The target is a YbjN domain-containing protein from a Thermoproteota archaeon.

Target sequence: MERRLGELIDKVKQALEEAGIRYAMLGEQPVILTRWKTQEFDPLDIFLLISEDRGVVSLTASLGEGFGDMEKWMLSHNHNFAFAFYSLDEEGAPYINSQLDAGWITSEAVVIALQAMIIAADHFASKRNKGASEEITEEGSD

Starting nanobody sequence, numbered sequentially: QVQLVESGGGLVQAGGSLRLSCAASGSISSNYVMGWYRQAPGKQRELVAAITSDGGKVYADSVKGRFTLSRDNAKNTVYLQMNSLKPEDTAVYYCNVYDDDDYWGQGTQVTVSS

A model of the two together, with the target as the first chain:
């Protein structure tokens, strides 16, 4: 069990390194941090959580503040992303996620998942920002 | 240099609660990750919960729904509320700040008796 987890950790690290992606190991048993500057986030912190028990590598990032009626928007837009999905935690805070099968970790799979998450994260933040702008913007015409 | 001051560990019966705190002082960036790790005898140190600078939280599967991480930004302090404690939660709990380098506390013992 510990040997299989160690092998999976190394496989994920190798995939990131082959893709040229910088990462940090958090602790001796791994949560892996990747840090991104995107159009809407500086930074977007994407965690990779390795679960041998479930046979997956879960990728997750907080989207920060929510916005009104975001739940319906998130559900109605989840089908737009092939390899990423929005979720809420138990407190209602928004997240963007991906999952990879532990048996099929490659640099290509990791890059596709990360790219999809970044695109979806920026899409969420853009929608949030448009809502805030509309509340402030005067639509007055005299 | 980052200094970490931990408190709140102890002995508790199964089903009980404890609250750990960790105050960070010194020079840390606005982009840190701060959290709690634990190490049981004969095991590797594992993540329990971490919080990013923007308030995002990550929990180990084994503690989801039982443990809650929170942060007081004014004090650079994180808190771990541990509810419904089980004997398998017994470990030394370490505070960590990741800010280009890792900074670790000295650890606080949590012991859950059955």
């Amino acid at each position: 069990m510990e040997r299989r987890l160690g092998e999976l950790i190394d496989k994920v690290k190798q995939a990131l390194e082959e893709a040229g992606i910088r990462y940090a190991m958090l602790g001796e048993q791994p949560v892996i941090l990747t840090r991104w500057k995107t159009q809407e986030f500086d930074p977007l912190d994407i965690f990779l959580l390795i679960s041998e028990d479930r046979g997956v590598v879960s990728l997750t990032a907080s989207l920060g503040e929510g916005f009104g009626d975001m739940e319906k928007w998130m559900l109605s837009h989840n089908h737009n992303f092939a390899f990423a999905f929005y979720s809420l935690d138990e407190e209602g805070a928004p997240y963007i996620n991906s999952q990879l099968d532990a048996g099929w970790i490659t640099s290509e799979a990791v890059v596709i998942a990360l790219q999809a998450m970044i695109i979806a994260a920026d899409h969420f933040a853009s929608k949030r920002n448009k809502g805030a702008s509309e509340e402030i913007t005067e639509e007055g015409s005299d | 240099q980052v200094q970490l001051v931990e408190s709140g560990g102890g002995l508790v019966q199964a089903g009980g609660s404890l609250r750990l705190s960790c105050a960070a002082s010194g020079s840390i960036s606005s982009n840190y990750v701060m959290g709690w790790y634990r190490q049981a005898p004969g095991k590797q140190r594992e993540l329990v919960a971490a919080i990013t600078s923007d308030g995002g939280k990550v929990y180990a599967d084994s503690v989801k729904g039982r443990f809650t991480l929170s942060r007081d930004n004014a004090k650079n302090t994180v808190y771990l509320q541990m509810n419904s404690l089980k004997p398998e939660d017994t470990a030394v709990y370490y505070c960590n700040v990741y800010d280009d380098d890792d900074y670790w506390g000295q650890g606080t013992q949590v012991t859950v008796s059955s």

All structures and effects described here are computed predictions, and none has been measured in an experiment.

## Variant 1: N31R and V58I

What happens when the starting nanobody receives N31R in CDR1 and V58I in CDR2? The pair is predicted to stabilize the complex. Like the asparagine before it, Arg31 makes a backbone hydrogen bond to target Arg35 and rests against Pro43. It adds a salt bridge to target Asp42, though it also brings positive charge near Arg35. Ile58 meets the same hydrophobic target residues as valine, Phe47 and Leu49, and binder Arg45 gains a salt bridge to target Glu28.

Either the new charge pairing or the larger hydrophobic side chain could help. Both mutations are carried forward into the reference, the best design so far, on which each new variant is built and judged.

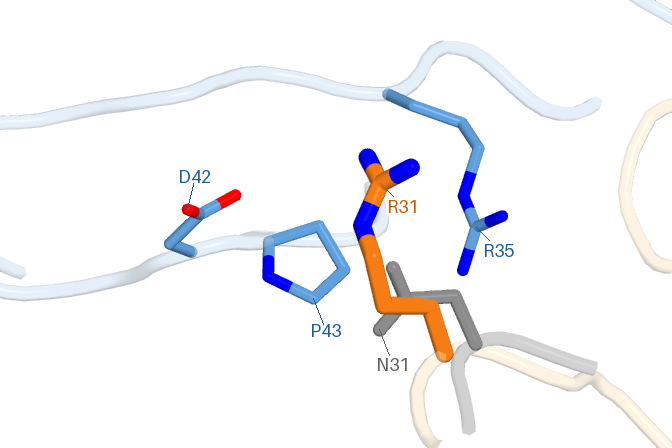
N31R beside target Arg35, Asp42 and Pro43, with the old side chain in gray, the new one in orange and target residues in blue. Dashes in these pictures mark polar contacts in a single prediction; the text follows the consensus of the predictions, so the two can differ.

## Variant 2: R31D

What does reversing the charge at this CDR1 position with R31D do? The predicted effect is negative. Asp31 keeps the backbone hydrogen bond to target Arg35 and the contact with Pro43, but loses the salt bridge to Asp42. An acidic side chain probably makes a poor neighbor for that target aspartate. The reference keeps Arg31.

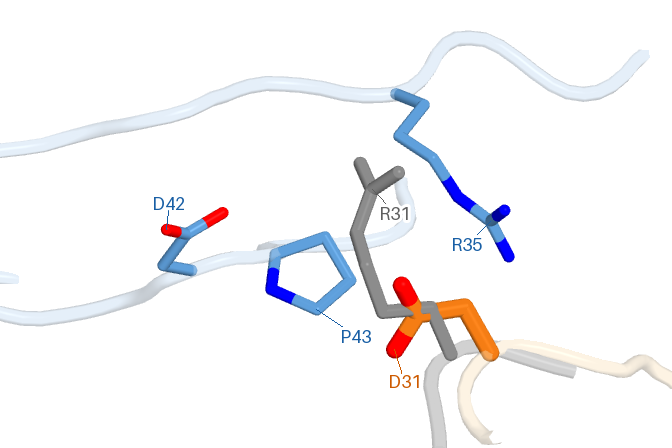
R31D beside target Arg35, Asp42 and Pro43.

## Variant 3: G56E

How does the complex respond to G56E in CDR2? The mutation is predicted to destabilize it strongly. Binder Gly56 only grazes target Ser62 and Tyr95, yet with glutamate here the nanobody cannot be placed reliably on the target. Glycine may be needed for its small size or for the backbone shapes it allows, and it stays.

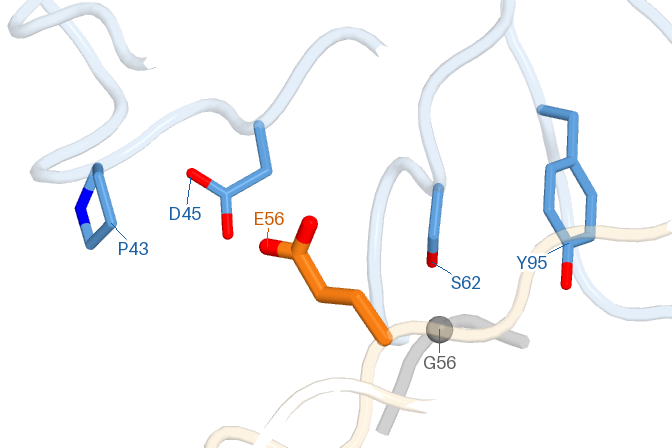
G56E with target Pro43, Asp45, Ser62 and Tyr95.

## Variant 4: T52S and G56S

What if CDR2 takes two serines, through T52S and G56S? Together they are predicted to destabilize the complex. Ser52 preserves threonine's contact with target Phe47, while Ser56 reaches Phe47 and Ser62 and hydrogen-bonds to the Ser62 backbone. In the binder's framework, however, Gln44 loses contact with target Glu28 and Gln29, and Arg45 loses its backbone pairing with Gln29. The local gains may come at the cost of shifting the nanobody, and neither serine is kept.

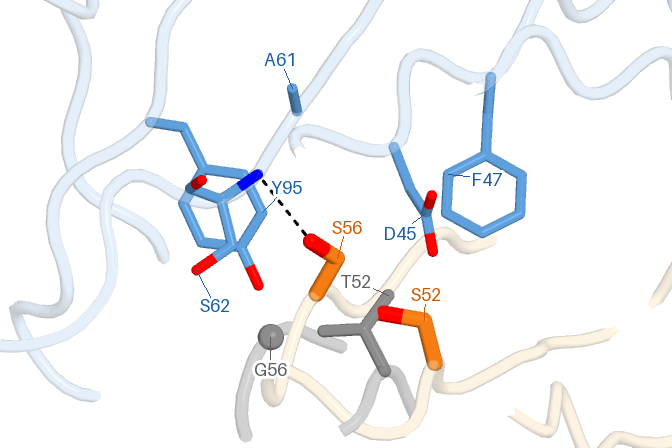
T52S and G56S among target Asp45, Phe47, Ser62 and Tyr95.

## Variant 5: R31T and D54N

What follows from removing two charges, with R31T in CDR1 and D54N in CDR2? The predicted effect is neutral. Thr31 holds the contacts with target Arg35 and Pro43, giving up both the Asp42 salt bridge and the like-charge encounter with Arg35. Asn54 hydrogen-bonds to the backbone of target Ser62, which aspartate only brushed. Binder Arg45 also loses its salt bridge to target Glu28. Gains and losses may cancel, and the reference is unchanged.

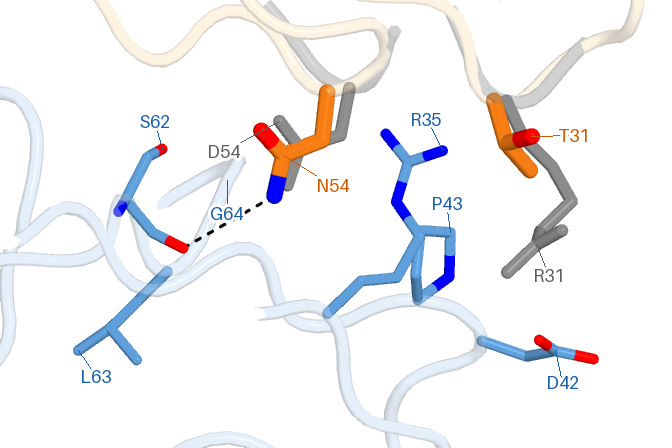
R31T and D54N with target Arg35, Asp42, Pro43 and Ser62.

## Variant 6: Y98Q

How does Y98Q, which exchanges a CDR3 ring for an amide, affect the complex? It is predicted to be destabilizing. Binder Tyr98 lies against Ala24, Leu26 and Leu33, a hydrophobic patch on the target's strands, whereas glutamine reaches only Leu26. The salt bridge from binder Arg45 to target Glu28 also disappears. A smaller polar side chain seems to cover this patch less well, so tyrosine remains.

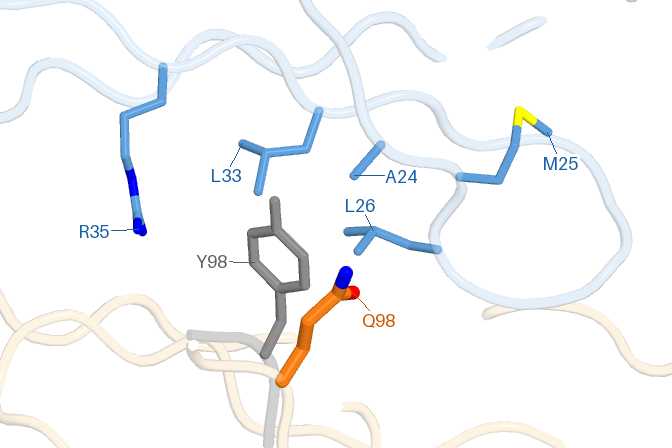
Y98Q against target Ala24, Leu26 and Leu33.

## Variant 7: Y32N and T52D

What comes of combining Y32N in CDR1 with T52D in CDR2? The predicted effect is strongly negative. In the reference, Tyr32 has only a glancing contact with target Arg35, and Thr52 sits against target Phe47. The variant has no dependable binding arrangement, so there are no new contacts to explain the loss or assign it to one mutation. The pair is dropped.

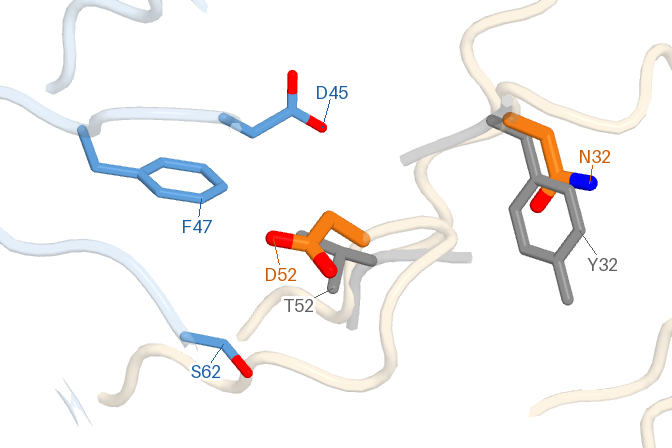
The Y32N and T52D variant laid onto the reference pose, with target Asp45, Phe47 and Ser62.

## Variant 8: R31N and T52D

And if T52D is paired with R31N, which restores the original CDR1 residue? This combination is also predicted to destabilize the complex strongly. It removes the arginine that pairs with target Asp42 and alters the residue beside target Phe47, leaving the nanobody's position uncertain. Variants 7 and 8 share T52D, but neither tests it alone. The reference stands.

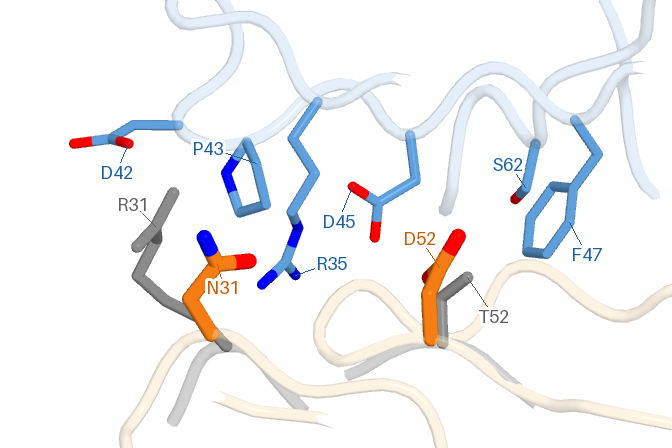
The R31N and T52D variant laid onto the reference pose, with target Arg35, Asp42, Asp45 and Phe47.

## Variant 9: T52H

What does the single CDR2 mutation T52H do? Its predicted effect is strongly negative. His52 keeps threonine's contact with target Phe47 and adds packing and a hydrogen bond with Asp45, while binder Gln44 loses touch with target Glu28. These contacts do not explain so large a drop, although the ring may be too bulky for the site. Histidine is not adopted.

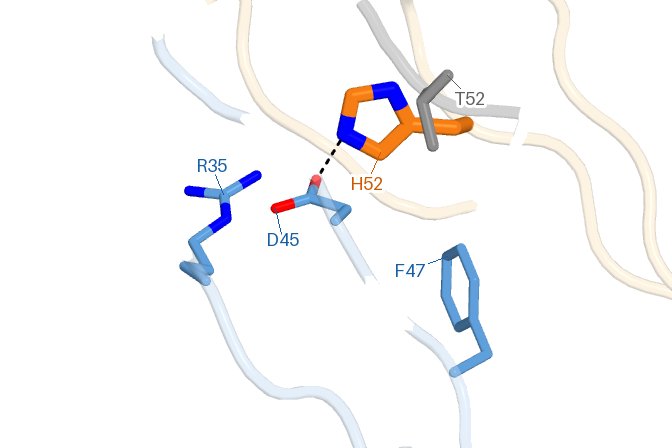
T52H near target Arg35, Asp45 and Phe47.

## Variant 10: Y98N

How does the design fare with Y98N in CDR3? Strong destabilization is predicted. Where tyrosine spans target Ala24, Leu26 and Leu33, asparagine scarcely reaches Leu26. It is one carbon shorter than glutamine and carries a larger penalty, which suggests that reach matters at this position. The reference retains Tyr98.

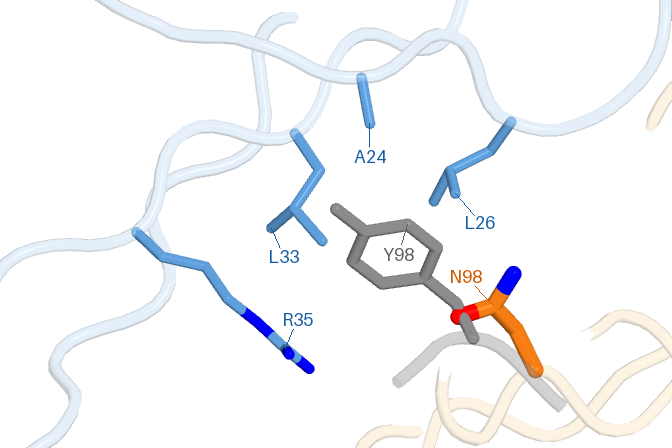
Y98N with target Ala24, Leu26, Leu33 and Arg35.

## Variant 11: D54L

What happens when D54L turns an acidic CDR2 residue into a hydrophobic one? The mutation is predicted to stabilize the complex. Asp54 only skims target Ser62, Leu63 and Gly64, whereas Leu54 settles against Phe41 and Ser62. Elsewhere, binder Asp99 gains a salt bridge to target Arg35. Leucine plausibly gives the Phe41 ring a nonpolar partner without the cost of pulling a charge out of water. This variant becomes the reference.

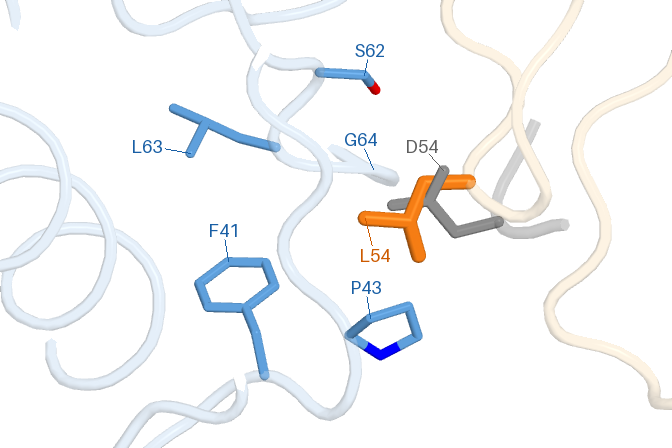
D54L beside target Phe41, Ser62, Leu63 and Gly64.

## Variant 12: T52D

With Leu54 in place in CDR2, what does T52D do by itself? The predicted effect is positive. Asp52 lies against target Phe47 as threonine did, and binder Arg31 gains packing against target Arg35, changes that offer little explanation for the benefit.

The two earlier variants containing T52D each had a second mutation, and both still had Asp54. Their partner mutations may have been responsible, or two nearby aspartates in CDR2 may have been unfavorable. A mutation from a poor combination can therefore deserve a separate test. Asp52 joins the reference.

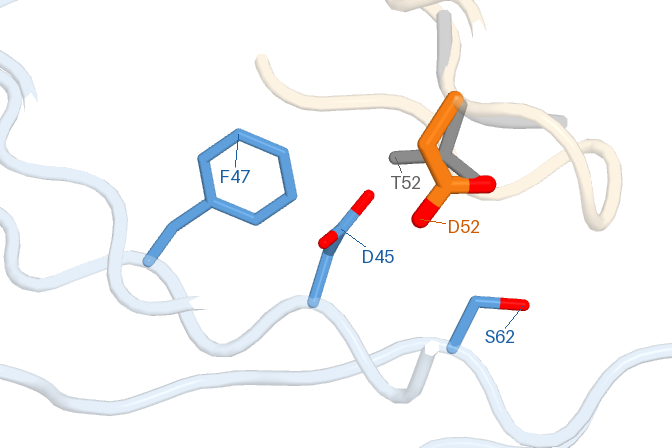
T52D beside target Asp45, Phe47 and Ser62.

## Variant 13: Y98R

What is the effect of a long, charged side chain in CDR3, introduced by Y98R? Predicted stability is essentially unchanged. Arg98 keeps tyrosine's contact with target Leu26 but not those with Ala24 and Leu33. Binder Val33 also leaves target Phe47, and binder Arg45 loses its backbone pairing with target Gln29. The contacts do not show why arginine is tolerated when glutamine is not, though its greater length may help. With no clear gain, Tyr98 stays.

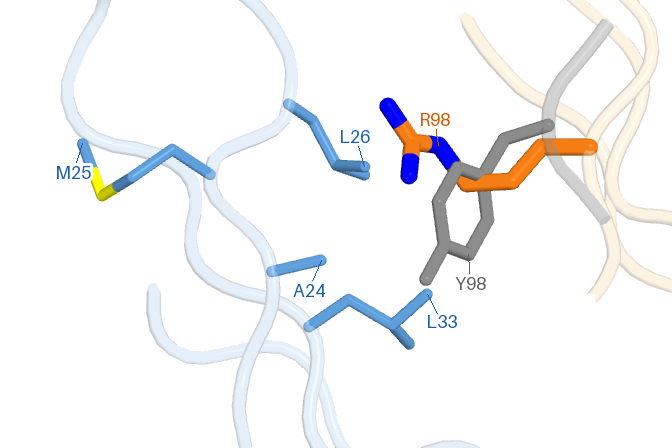
Y98R against target Ala24, Met25, Leu26 and Leu33.

## Variant 14: S30D

How does the complex respond to S30D in CDR1? The predicted effect is neutral. Neither serine nor aspartate makes a lasting contact with the target, which probably explains the indifference. The salt bridge between binder Asp99 and target Arg35 is lost without evident cost, suggesting that it is dispensable. The mutation is not carried forward.

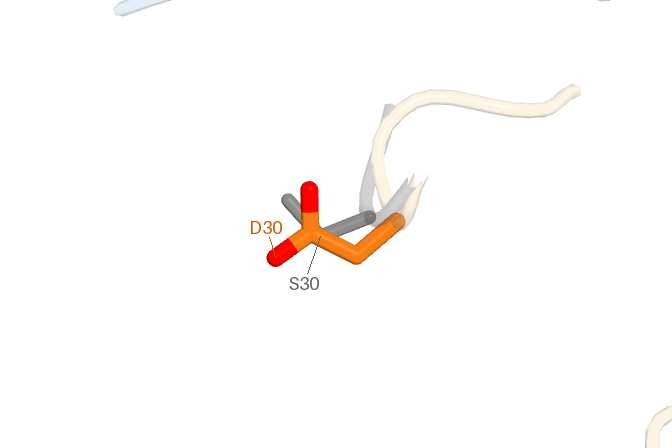
S30D, with no target residue close enough to be drawn.

## Variant 15: G56Y

What if G56Y puts an aromatic ring into CDR2? The complex is predicted to be strongly destabilized. Glycine's light contact with target Ser62 and Tyr95 gives way to a model with no trustworthy placement of the nanobody. Since tyrosine and glutamate fare alike despite their different chemistry, limited room or backbone geometry is a likelier cause than charge. Gly56 is retained.

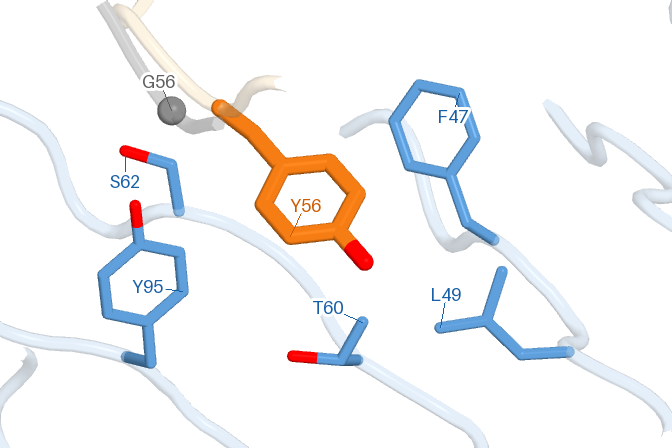
G56Y among target Phe47, Leu49, Ser62 and Tyr95.

## Variant 16: D52L and D99L

What results from replacing two aspartates with leucines, by D52L in CDR2 and D99L in CDR3? The predicted effect is strongly negative. In the reference, Asp52 touches target Phe47 and Asp99 pairs with target Arg35. The variant yields no reliable bound structure, so its contacts cannot be read and the two mutations cannot be judged separately. Both aspartates remain.

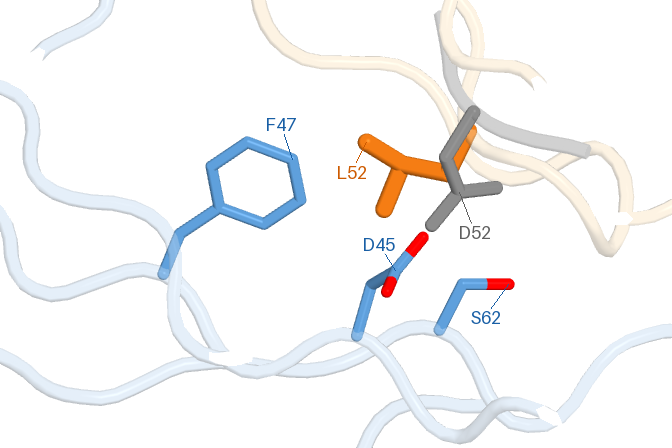
D52L near target Asp45, Phe47 and Ser62.

## Variant 17: L54E

How does L54E, which brings a longer acid to this CDR2 position, compare with the reference? It is predicted to destabilize the complex strongly. Glu54 still touches target Phe41 but loses Ser62. Binder Arg31 also stops packing against target Arg35, and binder Arg45 loses its backbone pairing with target Gln29. Together with D54L, this suggests that the surface around Phe41 prefers a nonpolar group to a carboxylate. Leucine stays.

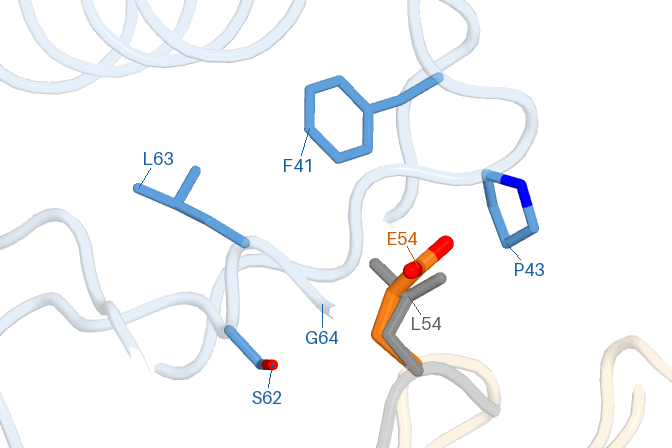
L54E beside target Phe41, Pro43 and Ser62.

## Variant 18: D52E and Y98F

What do two conservative mutations, D52E in CDR2 and Y98F in CDR3, do together? Their predicted effect is negative. Glu52 keeps the contact with target Phe47 and adds a hydrogen bond to Ser62, but carries its charge close to target Asp45. Phe98 holds target Ala24 and Leu33 while losing Leu26, and binder Asp99 loses its salt bridge to target Arg35. Charge repulsion, reduced packing or both could be responsible, and neither mutation is kept.

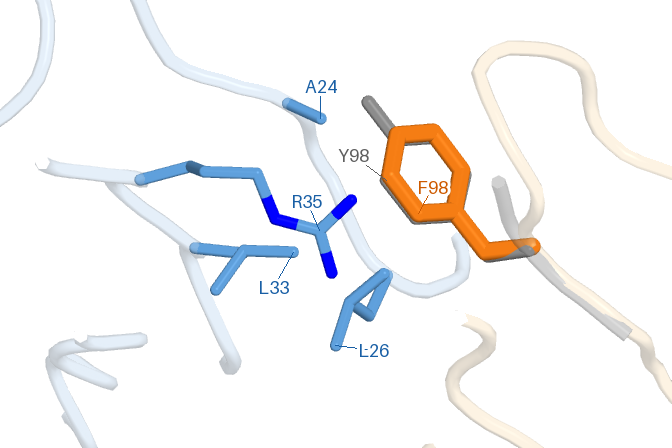
Y98F with target Ala24, Leu26, Leu33 and Arg35.

## What the target wants from a binder

The best design overall is variant 12, which carries N31R, T52D, D54L and V58I. It is predicted to form a much more stable complex than the starting nanobody, with moderate confidence in the modelled interface.

Final sequence: QVQLVESGGGLVQAGGSLRLSCAASGSISSRYVMGWYRQAPGKQRELVAAIDSLGGKIYADSVKGRFTLSRDNAKNTVYLQMNSLKPEDTAVYYCNVYDDDDYWGQGTQVTVSS

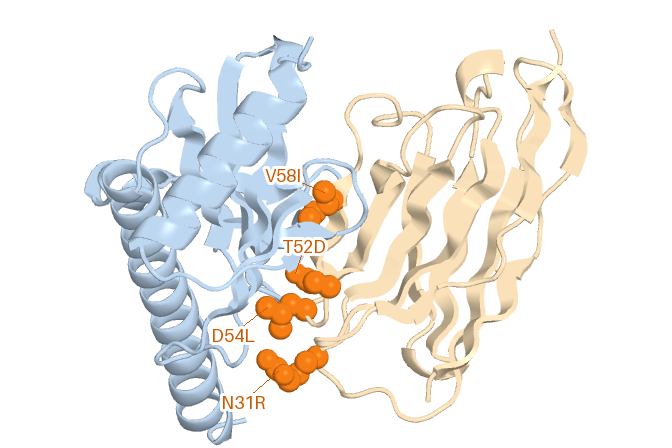
The whole final complex, with the target in pale blue, the binder in pale orange and side chains that differ from the start as orange spheres.

The predictions favor a binder that covers the target's hydrophobic surfaces. In CDR2, this means a nonpolar residue such as Leu54 against target Phe41, with Ile58 over Phe47 and Leu49, although V58I is never tested alone. In CDR3, position 98 favors a large side chain: tyrosine spans target Ala24, Leu26 and Leu33, and arginine does about as well.

Between binder residues 52 and 56, the predictions are also sensitive to size. Position 56 is best left as glycine, and position 52 favors a compact polar residue beside target Phe47, with aspartate ahead of threonine when Leu54 is present.

Polar contacts complete the modelled interface. Binder Arg31 makes a backbone hydrogen bond to target Arg35, although its early salt bridge to Asp42 is absent from the final design. Binder Lys57 engages target Glu91 and Tyr95, and framework Arg45 pairs with the backbone of target Glu28 and Gln29; neither binder residue is varied here.

The predictions argue against aspartate at binder position 31, acids at 54, histidine at 52, glutamine or asparagine at 98, and large side chains at 56.